Scientist: The target is a resolvase, possibly just one domain of it, and the binder is a nanobody.

Target: MKINIKPLSINDAFLGRRFKSNKYKMYEFELWYKLPDLKIPKGIKLELKINVGFSSKGSDLDNICKPFQDVISKKYKFNDNQIYRLVMNKEIVKKGSEFIYFELSEY

Starting nanobody: QVQLAESGGGLVQPGGSLRLSCSASGGIFDYYGFGWYRQAPGKQRELVASIPFFGGGKTNYADSVKGRFTISRDNVEKRVYLEMNNLKPEDTAVYYCNAVDFDDEYWGQGTQVTVSS

Backbone model:
Amino acid sequence: MKINIKPLSINDAFLGRRFKSNKYKMYEFELWYKLPDLKIPKGIKLELKINVGFSSKGSDLDNICKPFQDVISKKYKFNDNQIYRLVMNKEIVKKGSEFIYFELSEY
Amino acid sequence: QVQLAESGGGLVQPGGSLRLSCSASGGIFDYYGFGWYRQAPGKQRELVASIPFFGGGKTNYADSVKGRFTISRDNVEKRVYLEMNNLKPEDTAVYYCNAVDFDDEYWGQGTQVTVSS
């Protein structure tokens, strides 16, 4: 499932590590409504595959993981500890074409 | 906690217009983002449009409704609107108002929109 959204780095998510930034709040809202409806069985082991399109080569792939997982775990009502495999891939795209593609499956 | 109630649905001819309204009571209206979803019989529910919390950025639309539908919010009257123009038979569905503040999600009961000759 491909979501046209600018990925958020955990480094931009908090102000002094105490407060959600406005960037974080805007990201969470945008992602929430762009995510499709999914039903996740309770208590199963999950694999999460993520392909990320960044517009900057300097963007660190792993920094986007936590903000993204926080939103999808809330929307789909699963616990992050159910994720037993995480696969992440990075690609570079032009500005304005940033995206997050993800697949959620049974591990 | 927010309670949502939709109104404004009905029967309309192709090419016609409707305005849906969603009243929101309870909670602090400005903190919620809102969405309009629709579900036709035998189909999955889909997002039609979304409008962020106050200061939260841009509205968003499904490709199928861009240029025909407009979402808006009135923070004084605590209402969210969906202006639907140039309606087509494929817009026939139950339309649901949705509100979210990241930890909590609320749904209205839905209002039927039928586009038919």

Which site are we looking at?

Colleague: A mostly helical surface, with the target's aromatic F29, W32 and Y33 among charged residues such as K25, E28 and K74. Numbering is sequential along each chain, rather than by antibody convention. All structures and binding effects here are computed, not measured.

Scientist: What's the likely effect of F29N in CDR1 with G55Q in CDR2?

Colleague: Likely a gain in binding, so this mutant becomes the current lead. The starting design has no reliable docking position, whereas this one does. Its N29 makes no lasting contact and Q55 only grazes target N22, which leaves the gain unexplained.

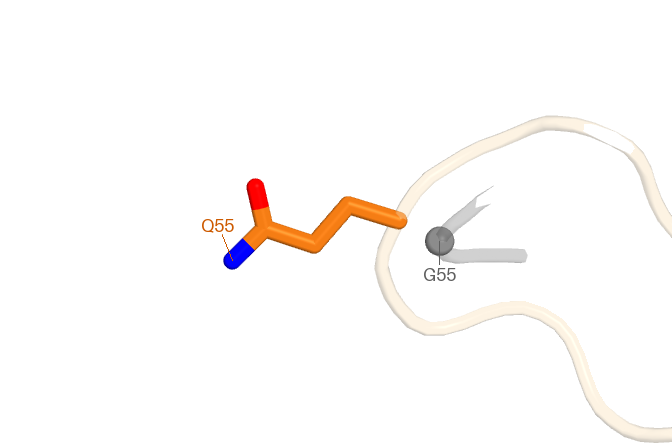
G55Q, with no target residue near enough to draw; close-ups show old side chains gray, new ones orange and target residues blue. Each close-up shows one of several predicted models, with close polar atoms joined by dashes; the description keeps to bonds found in a majority of the models.

Scientist: What is the net effect of G35I, F54T and F102Y?

Colleague: A large predicted loss, with no dependable pose. In the current lead, G35's backbone hydrogen-bonds to target Y33, F54 rests against target K25, M26 and F29, and F102 against target E28, F29 and W32. Crowding at 35 or losing the ring at 54 could be responsible.

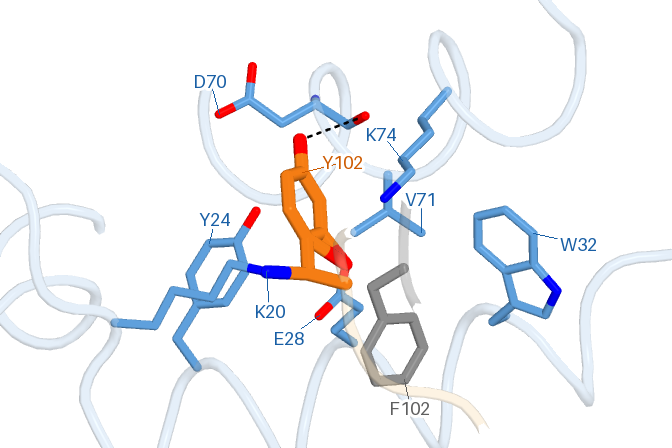
F102Y beside target K20, E28, W32 and K74.

Scientist: If the current lead acquires K58I, which way would binding move?

Colleague: Sharply upward, most likely, and we keep it. Either CDR2 side chain only brushes target F29. Elsewhere, binder Y31 gains contacts with target K20, K25 and E28, while CDR3 loses hydrogen bonds to target K74 and W32. Shedding positive charge may suit this lysine-rich site.

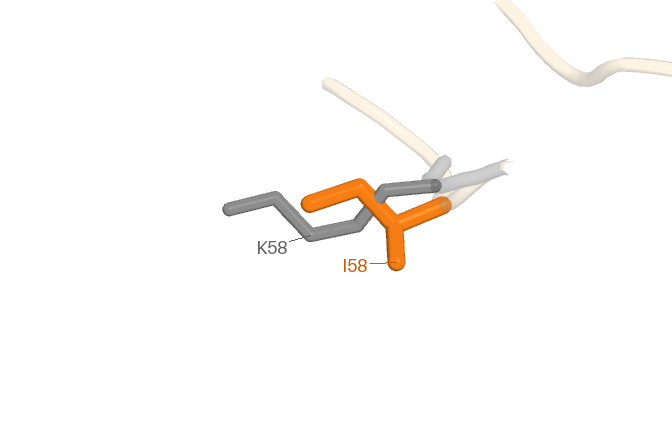
K58I, with no target residue near enough to draw.

Scientist: Would a mutant with Y32S, F53W and D101S bind better or worse?

Colleague: Better, by prediction, and all three carry forward. None of the old residues held a steady contact, nor does W53. But the small S32 nestles against target K25, E28 and F29, hydrogen-bonding to E28, and S101's backbone bonds to target K74. Binder Y31 loses its recent contacts as N98, V100 and F102 gain others. No single replacement can take the credit.

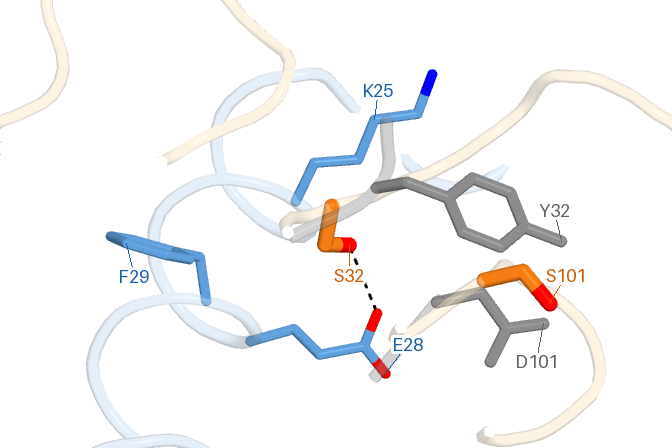
Y32S and D101S with target K25, E28 and F29, the old binder overlaid on the new pose.

Scientist: What is the expected affinity change for D104G in CDR3?

Colleague: None to speak of is expected, so the current lead stays. The salt bridge to target K77 gives way to a glancing touch on K74, and binder F102 loses its backbone bond to target K20. That bridge seems dispensable.

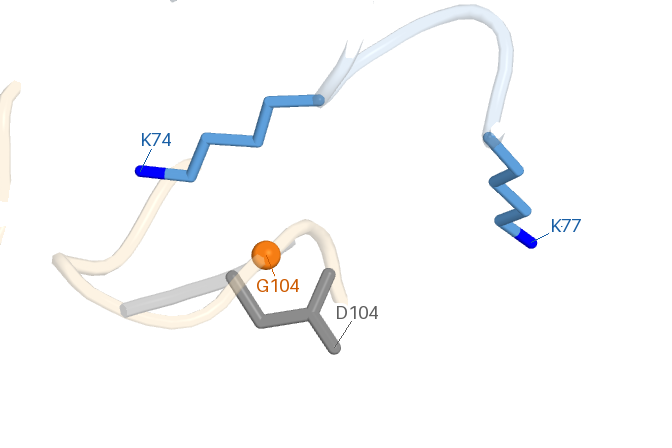
D104G near target K74 and K77.

Scientist: Do P52T, N98L and D103E disrupt association?

Colleague: Yes, severely in the prediction, leaving no credible pose. P52 lay against target F29, and D103 hardly reached target K74. N98 held target Y33 through packing and hydrogen bonds, including one that leucine's side chain cannot supply, a plausible cause.

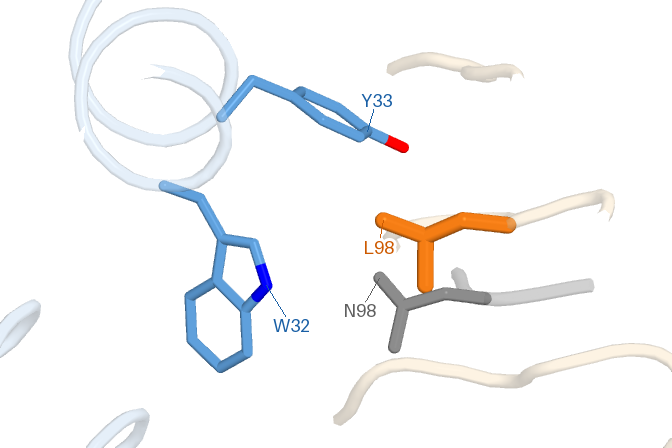
N98L beside target W32 and Y33.

Scientist: What's the likely effect of F34L with I58F?

Colleague: Likely a loss. Before and after, position 34 skims target F29 and Y33, and 58 skims target F29. The contacts don't account for it.

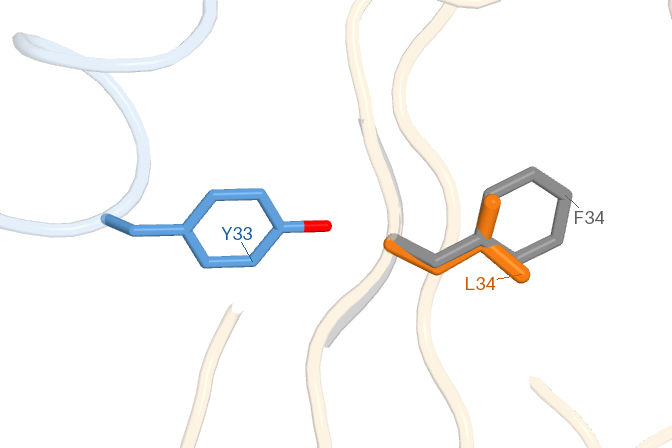
F34L near target Y33.

Scientist: What is the net effect of S50G in CDR2?

Colleague: A net loss in modelled binding. Serine fits against target F29 and Y33, while glycine scarcely reaches F29. A new bond from binder N60 to target Y33's backbone apparently cannot make up for that packing.

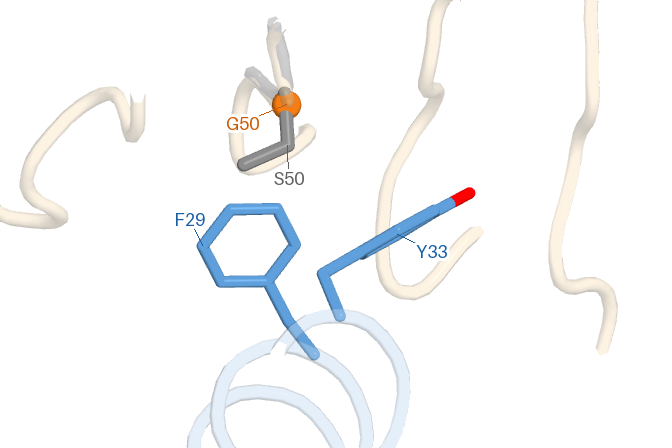
S50G with target F29 and Y33.

Scientist: Which way would binding move with G33L, G35D and F54I?

Colleague: Steeply downward, most likely, with no trustworthy pose. Both glycines sat by target Y33, where added bulk or charge may not fit, and F54's ring against target K25, M26 and F29 is gone too.

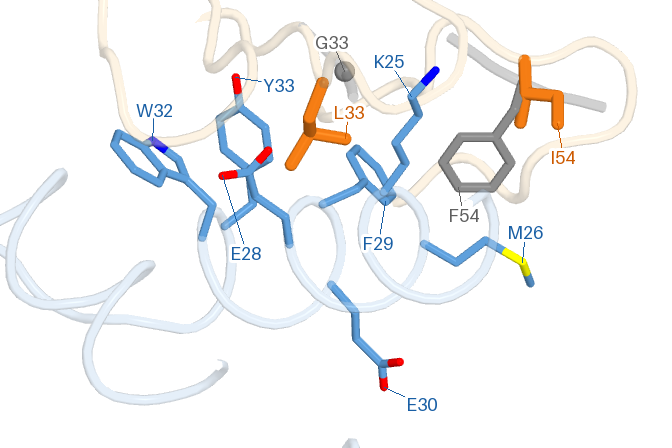
F54I and G33L overlaid on the current lead's pose, with target K25, M26, F29 and Y33.

Scientist: Would the D30R mutant bind better or worse?

Colleague: Neither; it is predicted to be about the same, so we keep D30. Arginine forfeits the salt bridge to target K25, and some packing on target F29 and Y33 goes. New backbone bonds, from binder N29 and Y31 to target K25 and binder G33 to target Y33, may compensate.

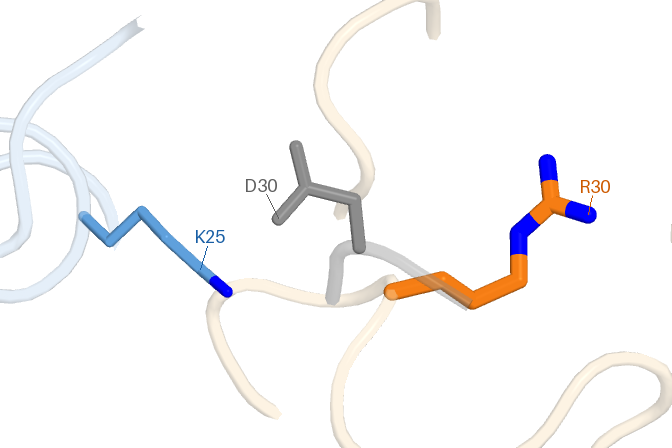
D30R near target K25.

Scientist: What affinity change is expected from G35Q, V100Y and D103N?

Colleague: A large expected decrease, and no convincing pose. D103 was peripheral, but G35 bonded to target Y33 and V100 sat against target E28, W32 and Y33. Larger side chains may crowd those aromatic rings.

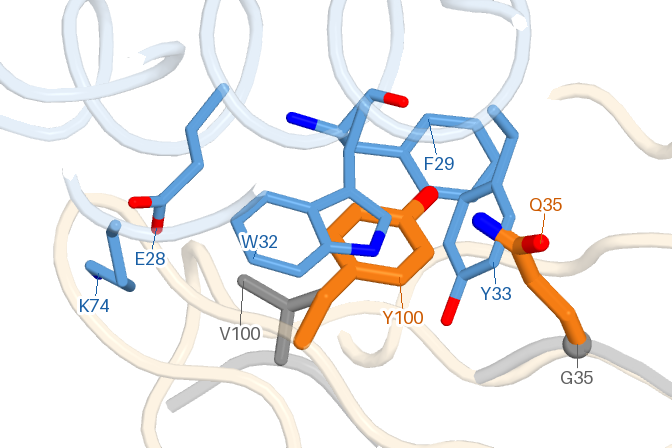
V100Y and G35Q overlaid on the current lead's pose, with target E28, W32 and Y33.

Scientist: Do N98S, F102Y and D104I disrupt association?

Colleague: Yes, it is predicted to weaken. S98 retains the hydrogen bonds to target Y33 but not the packing. Y102 trades backbone bonds to target K20 and K74 for one to E28, and I104 drops the bridge to target K77. Binder D103 gains a bridge to target K20, apparently not enough.

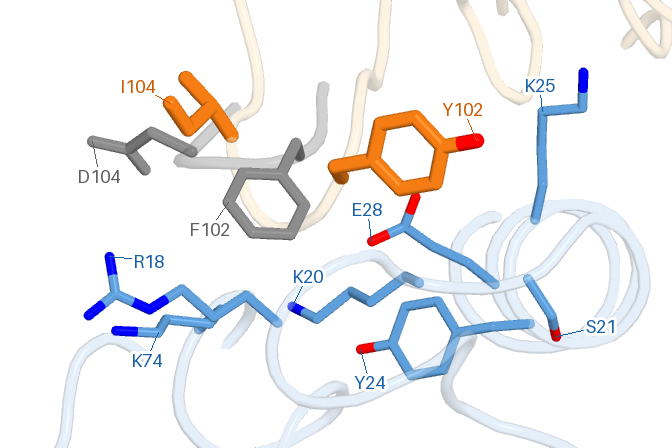
F102Y and D104I with target K20, K25, E28 and K74.

Scientist: What's the likely effect of S32R, P52Y and N98W?

Colleague: Likely a heavy loss, with no reliable placement. Compact residues that fitted against target E28, F29 and Y33 all become bulky, which probably keeps the surfaces apart.

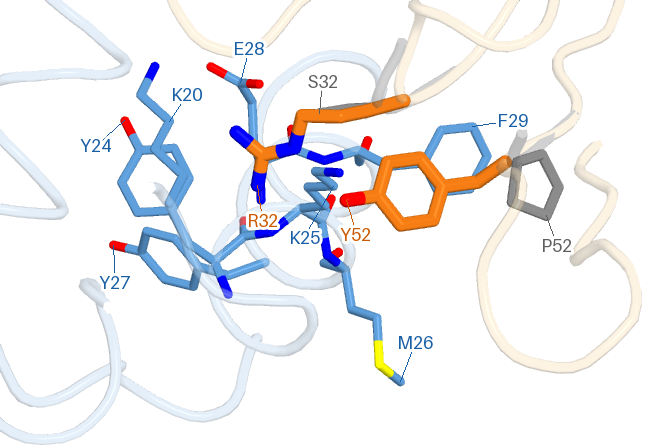
S32R and P52Y overlaid on the current lead's pose, with target K25, E28 and F29.

Scientist: What is the net effect of Y31H, S32N and F54L?

Colleague: A large computed loss. H31 packs more closely on target K25 than tyrosine did, but N32 holds none of serine's contacts, and L54 keeps only target M26. CDR3 also loses backbone bonds to target K20 and K74.

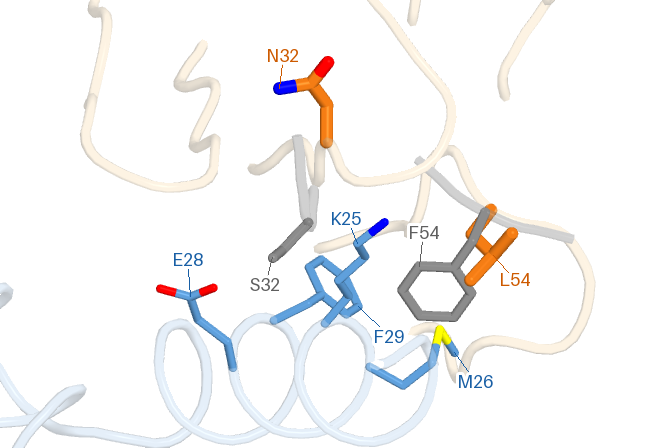
F54L and S32N with target K25, M26, E28 and F29.

Scientist: Which way would binding move with F34Y and S101D?

Colleague: Far downward, most likely. Position 34 still grazes target F29 and Y33, and 101 keeps its backbone bond to target K74. The damage appears indirect: binder F54 leaves target F29, and N98 loses its backbone bond to target Y33.

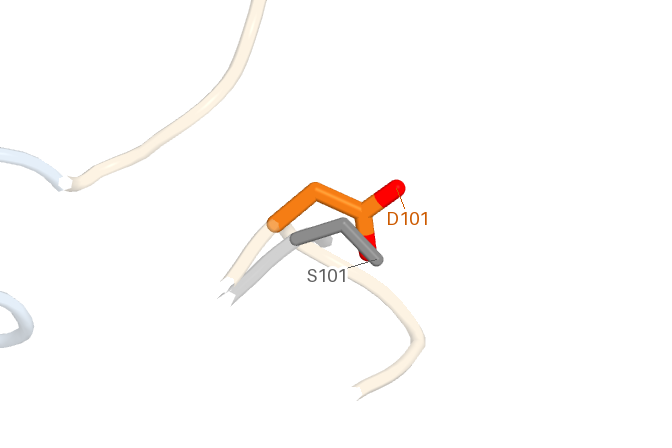
S101D, with no target residue near enough to draw.

Scientist: Would the S32Q mutant bind better or worse?

Colleague: Much worse, by prediction. Glutamine still hydrogen-bonds to target E28 but loses serine's packing on K25, E28 and F29. Binder G35 and N98 lose backbone bonds to target Y33, and D103 comes near the like-charged target E28. This lone replacement suggests that position 32 needs smallness as well as polarity.

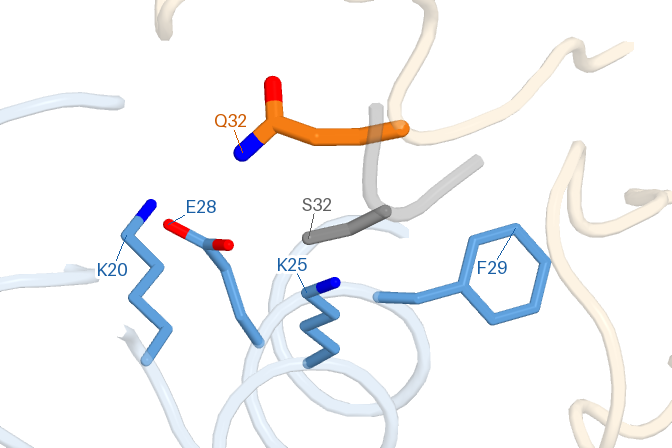
S32Q with target K20, K25, E28 and F29.

Scientist: What affinity change is expected from S50G, I51V and F102L?

Colleague: An expected decrease. G50 again gives up packing on target F29 and Y33, while 51 only brushes target F29 either way. L102 adds packing on target Y24 and K25 but loses the backbone bond to K20. S50G was unfavorable alone, so the others need not be at fault.

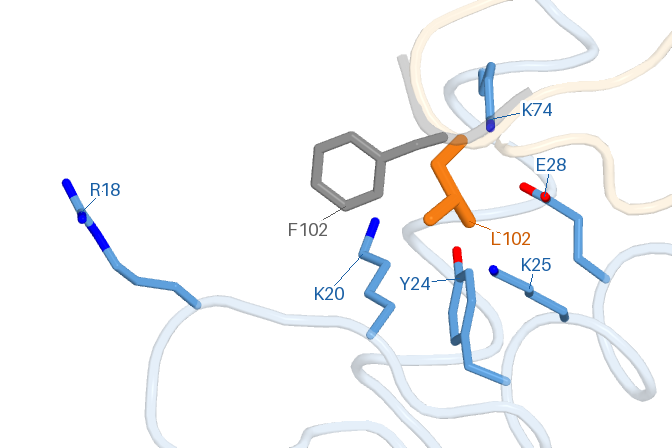
F102L with target K20, Y24, K25 and K74.

Scientist: Which design comes out best overall?

Colleague: The one carrying F29N, Y32S, F53W, G55Q, K58I and D101S. It is predicted to bind far better than the start, with moderate confidence in its interface.

Final nanobody: QVQLAESGGGLVQPGGSLRLSCSASGGINDYSGFGWYRQAPGKQRELVASIPWFQGGITNYADSVKGRFTISRDNVEKRVYLEMNNLKPEDTAVYYCNAVSFDDEYWGQGTQVTVSS

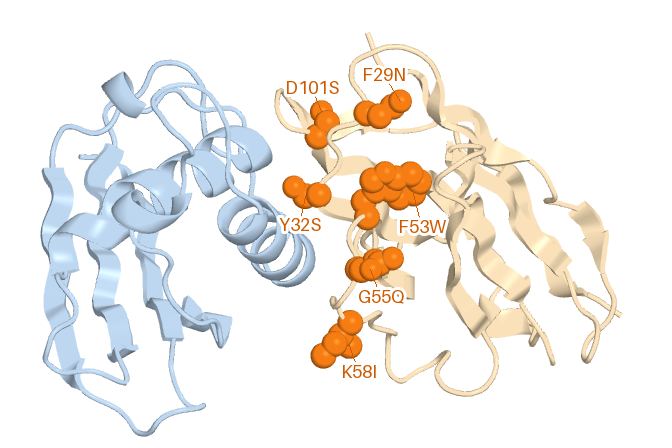
The final complex, with the target pale blue, the binder pale orange and side chains that differ from the start as orange spheres.

Scientist: So what does this target want from a binder?

Colleague: The predictions favor a close fit around target F29 and Y33, using compact binder residues: G35, S50, P52, N98 and V100. Binder F54 adds an aromatic ring, and framework Y37 and L47 also cover target Y33. Single replacements most clearly support a small polar serine at 32, serine over glycine at 50, and isoleucine over lysine at 58.

Around that core, the binder's backbone at 101 and 102 bonds to target K74 and K20, while binder R45 and E105 pair with target D37 and K77. The salt bridges from binder D30 and D104 each appear expendable. Avoid lengthening residue 32 or stripping the side chain from 50. Enlarging G35, replacing N98 or removing F54's ring also looks risky, though those changes only appear alongside others.